Client: Which surface of the target does this nanobody cover? The target is a phospholipid transport system transporter-binding protein from Nitrosomonas halophila.

Target sequence: MTDGLENSVSVADDQLIVDGPILFENVMRVMQAGVVRIGGRRLEVDFTHVTEVDSSAVSMLLEWLRTAQAKGCQLRLVNLPENLRSLIKLYDVVDLLPLDDRNPS

Starting nanobody: QVQLVESGGGLVQAGASLRLSCAASGSFDYGSTLRMGWYRQAPGKQRELVAAIRVSNGKINYADSVKGRFTISRDRAKNMVYLQMNSLKPEDTAVYYCNFLLLRGYELENSWGQGTQVTVSS

Modelled complex:
Amino acid sequence: MTDGLENSVSVADDQLIVDGPILFENVMRVMQAGVVRIGGRRLEVDFTHVTEVDSSAVSMLLEWLRTAQAKGCQLRLVNLPENLRSLIKLYDVVDLLPLDDRNPS
Amino acid sequence: QVQLVESGGGLVQAGASLRLSCAASGSFDYGSTLRMGWYRQAPGKQRELVAAIRVSNGKINYADSVKGRFTISRDRAKNMVYLQMNSLKPEDTAVYYCNFLLLRGYELENSWGQGTQVTVSS
């Protein structure tokens, strides 16, 4: 219980279900659970039971999108909380994908 | 829900040109697309970006390896995305995939077509 706020993930076939908050203190657990699963042909991540999000969830989404694009995974995020949907639009997540900011030279 | 179908691949000699097409169909709202583009994957490698358009402002990005040779374009009325590939090189050999990133209501979807093979012989 040393990792801050608790969250949990459930896995079945091509689905990941996230319960509880996604906040700066606990986002890494959820992020890694998704990254491990994105190696398949497709993954659906269900946010129905997510109770709370902050801006750290944007970093999680970027990592998931980058991984899905590198591996060719059909990724769907369903039942997004309203504030996460708003963060996606505010940060213009598409502009933050590695293509725009990698500066290879 | 979104269906993407690539076409236009083939076997060509180095220096030749090809034009790839991607038809988008099925259930999508033309206002829901955030990004559209082309990726490619050579055997044993990860899928890499070739070119992409950010829909909100039309900004286009190309991989360094294709700048000046490839041109991405779109036809909004026909839901088509194109990749004009000039001065093809053997290292362009790959399966080319169309990719759409969509935000529809409360769903974010990263969708792929089945791919079209491009083979460039020396």

Consultant: It covers an exposed strand edge and the neighbouring helices and loops. The binder's CDR3 runs along target residues Leu75 to Leu80, its framework rests near Gln69, CDR1 meets Val94, and CDR2 reaches Asp92 and Asp95. Numbering is sequential along each chain, without an antibody scheme. All structures and binding outcomes here come from computation, and none is confirmed by measurement.

Client: What does Asn110Tyr do in the binder's CDR3?

Consultant: It is predicted to be advantageous, and this variant becomes the parent sequence. Asn110 hydrogen-bonds to the backbone of target Cys73. Tyrosine gives that up but lies against Leu65, Ala68, Gln69 and Leu75, keeping the main-chain bond to Leu75. Covering this largely nonpolar patch probably outweighs the lost bond. The framework adjusts too: binder Arg47 trades a backbone bond to target Ala70 for one to Gln69, while binder Tyr39 loses its bond to Gln69.

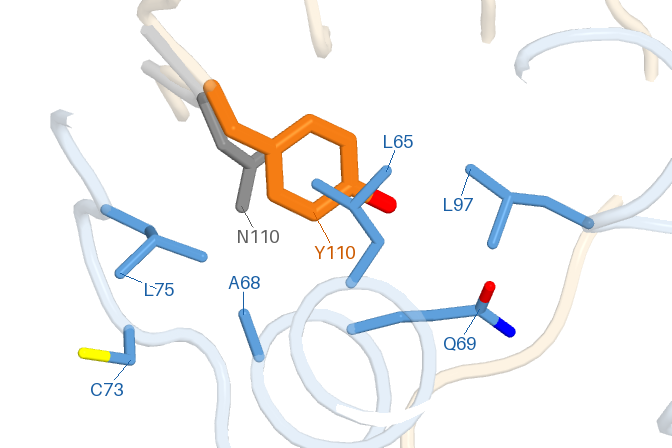
Asn110Tyr near Leu65, Ala68, Gln69 and Leu75, with the old side chain gray, the new one orange and target residues blue. Dashes in these pictures mark polar contacts in a single prediction; a bond that most other predictions lack is treated as absent in the text.

Client: And Ser111Thr, next door?

Consultant: That change is predicted to be tolerated, with no gain, so the parent sequence stays. Both serine and threonine only graze target Gln74, which seems to leave the extra methyl group little to do.

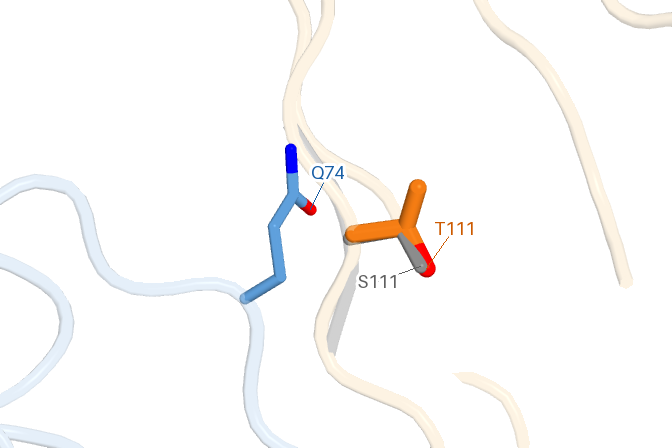
Ser111Thr beside target Gln74.

Client: How does Leu103Tyr fare, earlier in CDR3?

Consultant: Expect a weaker binder. Leucine rests against target Arg85 and Lys89, whose long side chains offer nonpolar stems. Tyrosine contacts Leu80 and Ile88 instead, and binder Tyr106 shifts from target Leu80 and Glu82 toward Asn79. The larger ring may be disturbing how the loop sits.

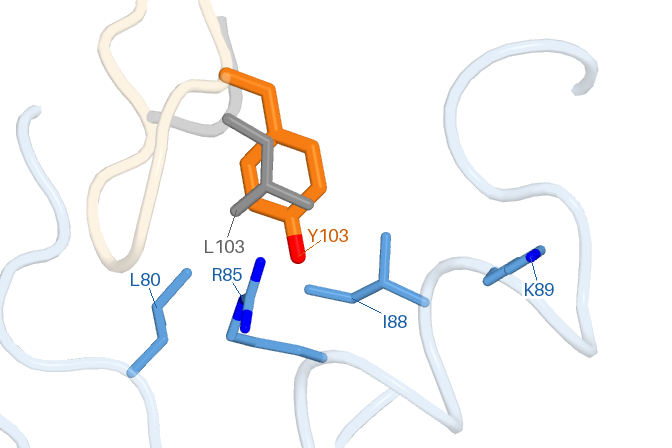
Leu103Tyr among target Leu80, Arg85, Ile88 and Lys89.

Client: What about Arg54Asn in CDR2?

Consultant: It is predicted to be severely damaging. Arginine forms salt bridges with target Asp92 and Asp95. Asparagine, shorter and neutral, makes neither and touches Leu96, with the binder in a different pose. That suggests the charge pairing helps position the whole nanobody.

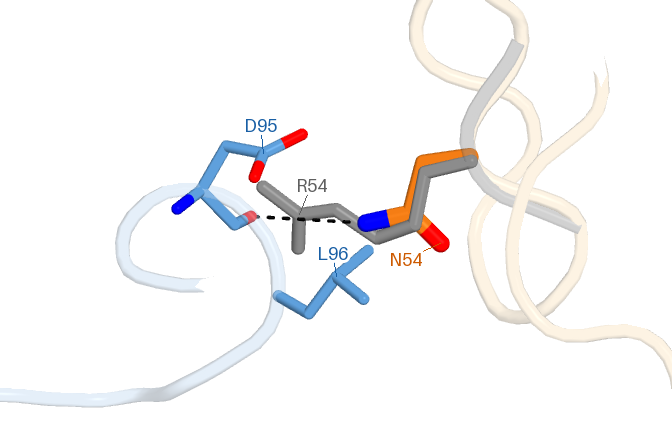
Arg54Asn near target Asp95 and Leu96, with the old binder laid onto the new pose.

Client: What happens with Arg35Pro in CDR1?

Consultant: This variant is expected to be a far weaker binder. Arg35 leans on target Val94, whereas the proline variant has no reliably modelled placement. Proline removes the long side chain and a backbone NH while restricting the chain's shape, and any of these could be responsible.

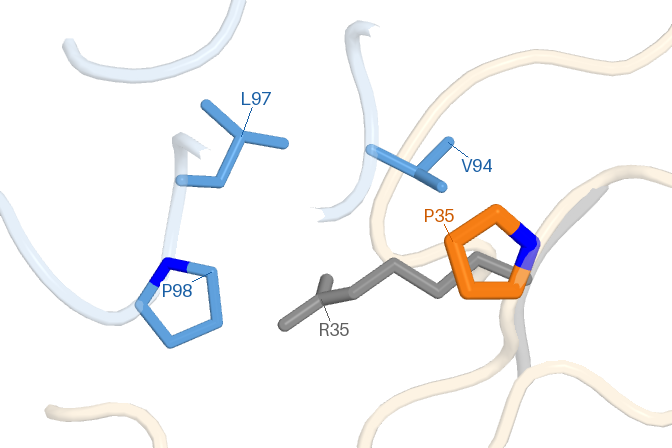
Arg35Pro laid onto the earlier design's pose, near target Val94, Leu97 and Pro98.

Client: Back at binder position 110, what does Tyr110Trp give?

Consultant: A weaker binder is expected. Tryptophan keeps target Leu65, Leu75 and the main-chain bond, and reaches Leu97, but leaves Ala68 and Gln69. The double ring probably fits this patch less well despite its larger surface.

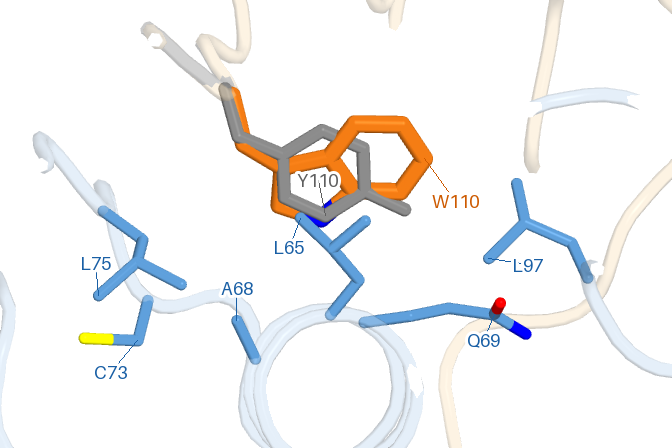
Tyr110Trp among target Leu65, Ala68, Gln69, Leu75 and Leu97.

Client: How about Leu108Phe, also in CDR3?

Consultant: It is predicted to be tolerated, but no better, and is not carried forward. Leucine touches target Leu77 and pairs with its backbone. Phenylalanine does both and adds Leu61, Leu65 and Ile88. There is apparently room for a ring, though the contacts don't explain why it brings no benefit.

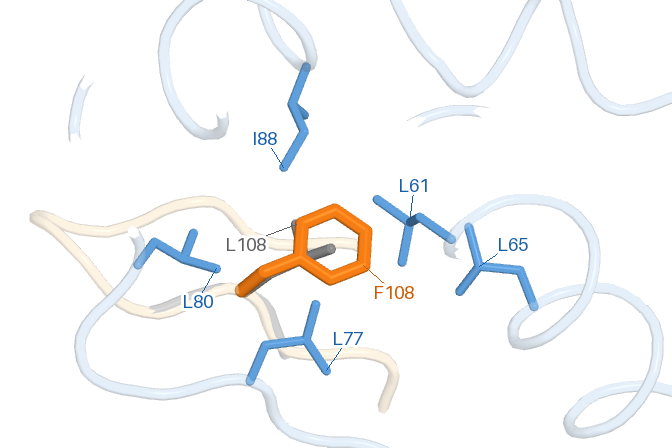
Leu108Phe among target Leu61, Leu65, Leu77, Leu80 and Ile88.

Client: And the same substitution in CDR1, Leu34Phe?

Consultant: Here it is predicted to be highly damaging. Leu34 sits against target Val94, and with phenylalanine no convincing complex emerges. A rigid ring may crowd the contact or reshape CDR1, but without a dependable structure that remains a guess.

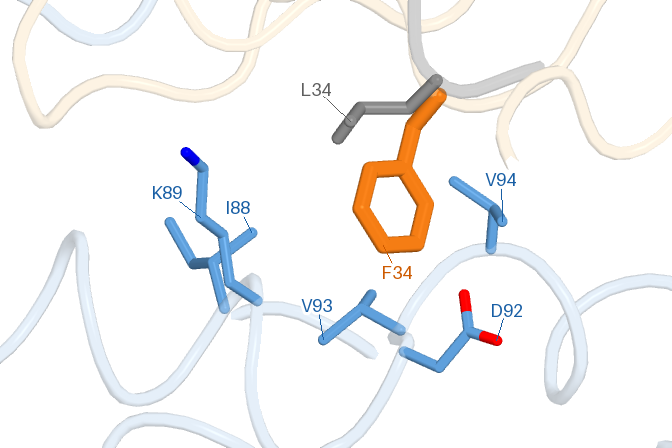
Leu34Phe laid onto the earlier design's pose, near target Ile88, Lys89, Asp92, Val93 and Val94.

Client: What does a smaller side chain do, with Leu108Val?

Consultant: Predicted binding is essentially unchanged, and the parent sequence keeps leucine. Valine preserves both the packing and the backbone bond with target Leu77. Since valine, leucine and phenylalanine fare alike, size seems to matter little across this range.

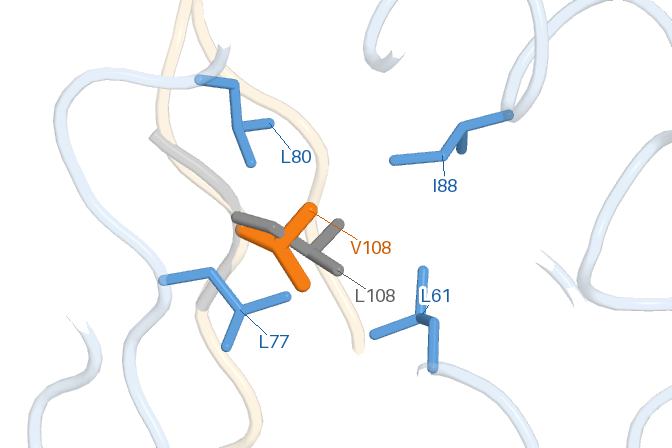
Leu108Val near target Leu61, Leu77, Leu80 and Ile88.

Client: What is the outlook for Arg54Met?

Consultant: A much weaker binder is expected. Methionine is long and flexible like arginine, but cannot form the salt bridges to target Asp92 and Asp95, and the variant finds no trustworthy binding position. Together with the asparagine result, this points to a need for the charged tip.

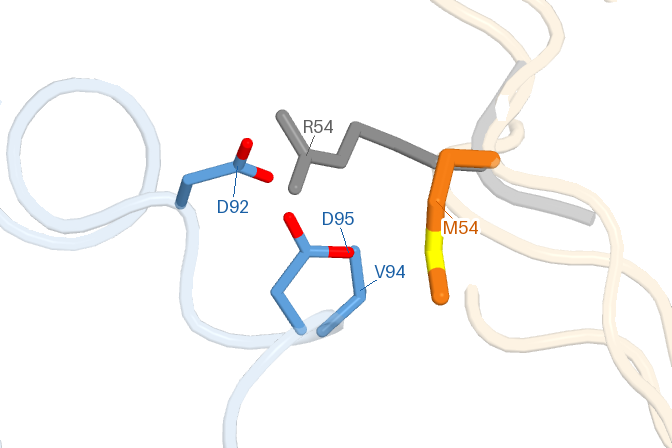
Arg54Met laid onto the earlier design's pose, near target Asp92, Val94 and Asp95.

Client: What about Gly105Glu in CDR3?

Consultant: The change is predicted to be tolerated, without displacing the parent sequence. Glutamate retains glycine's backbone hydrogen bond to target Arg85 but adds no salt bridge. Meanwhile, binder Tyr106 stops packing against target Leu80, Glu82 and Arg85 at no evident cost, so those contacts may be worth little.

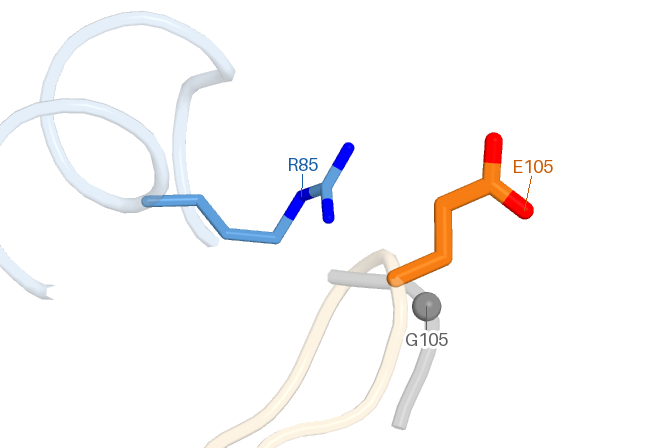
Gly105Glu beside target Arg85.

Client: And glutamate further along, Leu108Glu?

Consultant: That is predicted to be very damaging. Leucine's packing and backbone pairing with target Leu77 give way to a complex too uncertain to describe. The site is lined with leucines and an isoleucine, so the likely problem is stripping water from a charge that has no partner there.

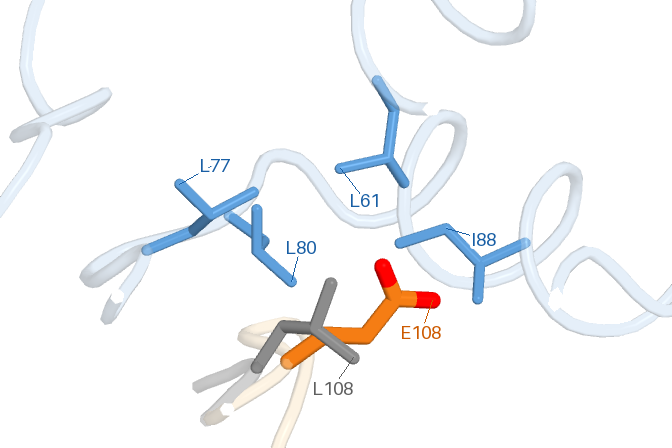
Leu108Glu laid onto the earlier design's pose, near target Leu61, Leu77, Leu80 and Ile88.

Client: How does Tyr110Ile compare?

Consultant: It is predicted to be tolerated, about level with tyrosine, which stays. Isoleucine packs only against target Leu65 and keeps the backbone bond to Leu75. Binder Tyr39 and Arg47 return to their original hydrogen bonds and Leu49 regains target Leu99, while binder Trp112 loses a bond to Gln74. The recovered contacts may offset the smaller footprint. Position 110 seems to favor nonpolar surface, provided it is less bulky than tryptophan.

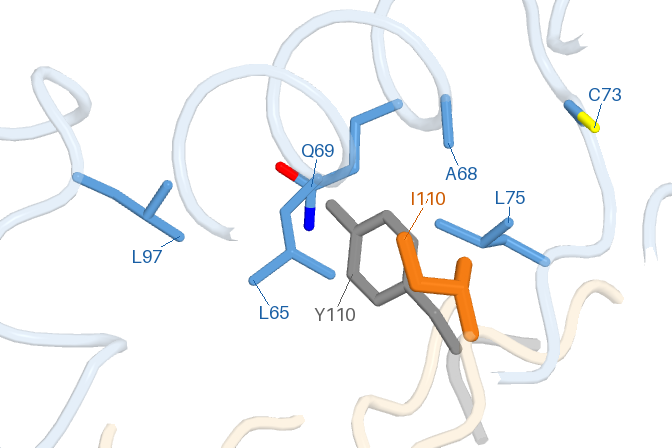
Tyr110Ile near target Leu65, Ala68, Gln69 and Leu75.

Client: What does Leu101Arg do, near the start of CDR3?

Consultant: The prediction is for a far weaker binder. Leucine only brushes target Leu65 and Val94, yet with arginine the binder cannot be placed with confidence. A long, charged side chain probably suits this nonpolar space poorly. Light contact does not make a position free to change.

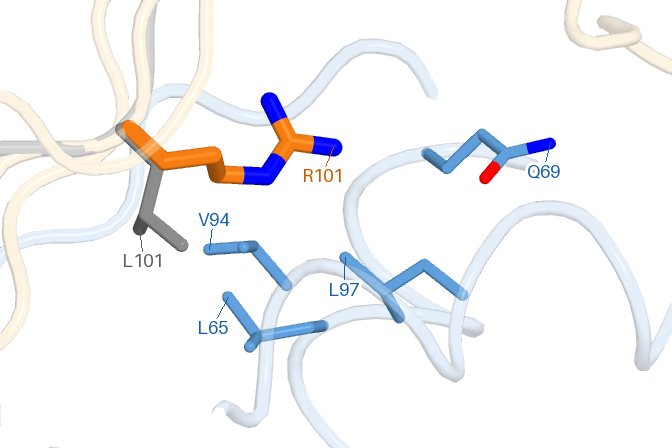
Leu101Arg laid onto the earlier design's pose, near target Leu65, Gln69, Val94 and Leu97.

Client: And Gly105Pro?

Consultant: It is predicted to be strongly damaging. Glycine's backbone bonds to target Arg85, while the proline variant yields no credible bound structure. Because glutamate is accepted here, simply having a side chain is unlikely to be the trouble. Proline's constrained backbone or missing NH is the more plausible cause.

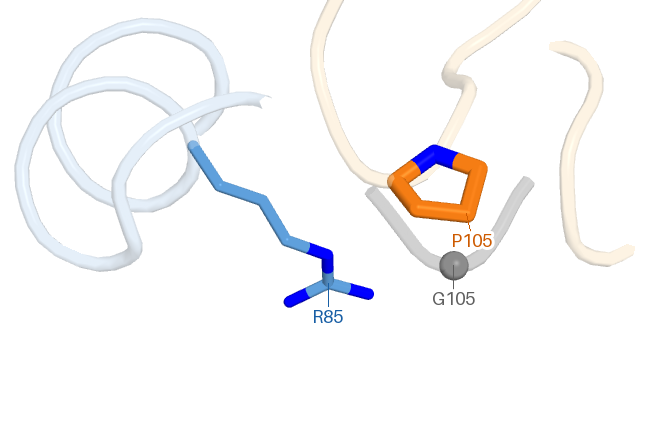
Gly105Pro laid onto the earlier design's pose, beside target Arg85.

Client: What comes of Tyr106Asp, the next residue in CDR3?

Consultant: This variant is expected to be a stronger binder and becomes the parent sequence, with Tyr110 retained. Tyrosine lies against target Leu80, Glu82 and Arg85, whereas aspartate touches Asn79 and Arg85. Both keep the backbone bonds to Asn79 and Leu80. A negative charge near Arg85 may help, but no salt bridge appears, so the contacts only partly explain the gain.

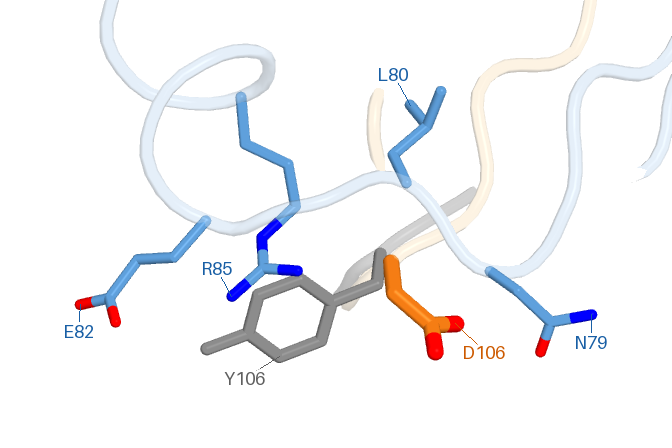
Tyr106Asp among target Asn79, Leu80, Glu82 and Arg85.

Client: What about Ser56Arg in CDR2?

Consultant: It is predicted to be tolerated, with no advantage, so it is not kept. Serine skims target Asp92, and arginine only skims Lys89 and Asp92. Binder Arg54 also loses its packing and salt bridge with Asp92. That loss is apparently bearable while Arg54 still pairs with Asp95.

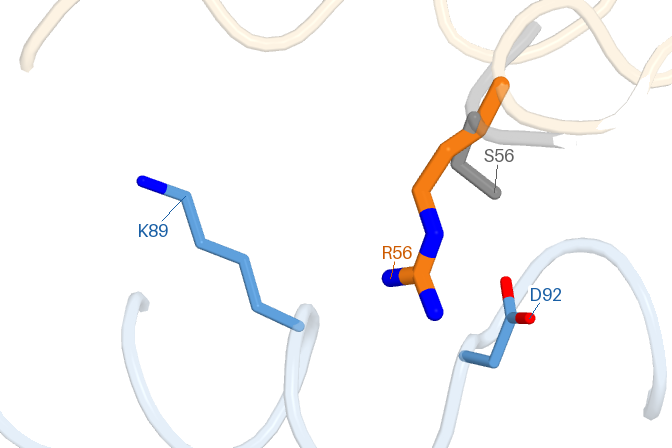
Ser56Arg near target Lys89 and Asp92.

Client: And Ser56Lys?

Consultant: Predicted binding again holds about steady, and serine stays. Lysine has no lasting contact with the target, not even serine's light touch on Asp92. Binder Arg54 stops packing against Asp92, and binder Leu101 leaves target Leu65. Placing a positive charge near an acidic patch seems to achieve little unless it actually pairs up.

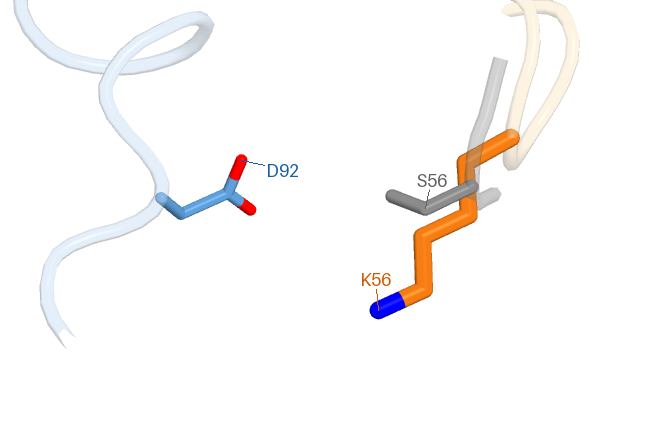
Ser56Lys near target Asp92.

Client: How does Asp106Glu do?

Consultant: It is predicted to be tolerated, on a par with aspartate, which remains. Glutamate keeps the backbone bonds to target Asn79 and Leu80 and still touches Asn79, but no longer Arg85. Direct contact with Arg85 therefore looks dispensable, and acidity or the removal of the ring may matter more.

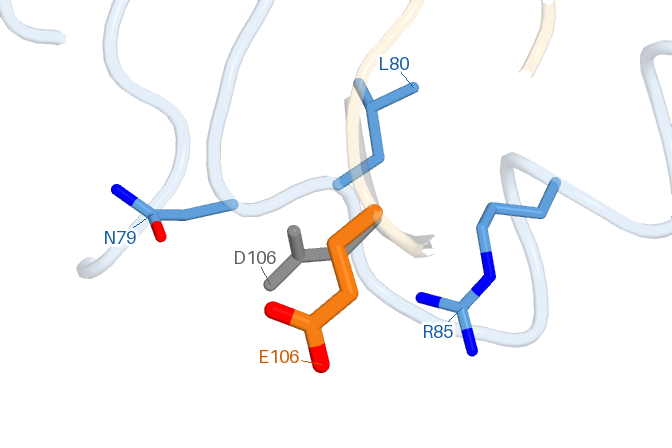
Asp106Glu near target Asn79, Leu80 and Arg85.

Client: Which design is best overall?

Consultant: The one carrying Asn110Tyr and Tyr106Asp. It is expected to be a much stronger binder than the starting nanobody, and its interface is modelled with confidence.

Final sequence: QVQLVESGGGLVQAGASLRLSCAASGSFDYGSTLRMGWYRQAPGKQRELVAAIRVSNGKINYADSVKGRFTISRDRAKNMVYLQMNSLKPEDTAVYYCNFLLLRGDELEYSWGQGTQVTVSS

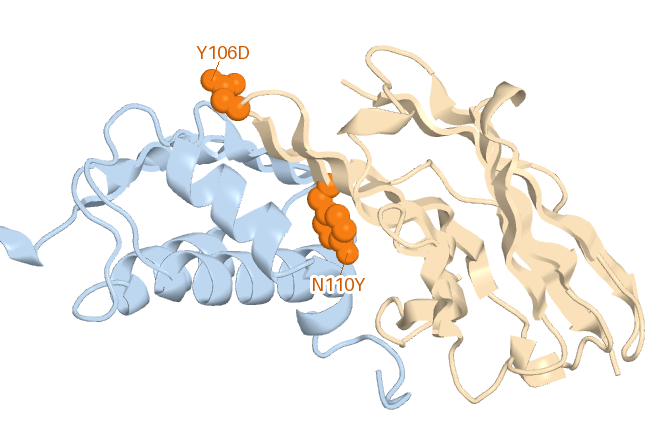
The final complex, with the target pale blue, the binder pale orange and the side chains that differ from the start as orange spheres.

Client: So what does this target want from a binder?

Consultant: The predictions favor a CDR3 whose backbone pairs with the target's strand edge, joining binder positions 110, 108 and 106 to target Leu75, Leu77, Asn79 and Leu80. On the binder, they favor tyrosine or isoleucine at 110 against the Leu65 patch, a hydrophobic side chain at 108, and an acidic one at 106. They also favor keeping Arg54 opposite the target's Asp92 and Asp95, Leu34 and Arg35 by its Val94, and the CDR3 leucines at 101 and 103.

They argue against charge at binder positions 101 and 108, a neutral residue at 54, proline at 35 or 105, and the bulk of Phe34, Tyr103 or Trp110. The substitutions at 56 and 111, at the margin of the interface, make little predicted difference.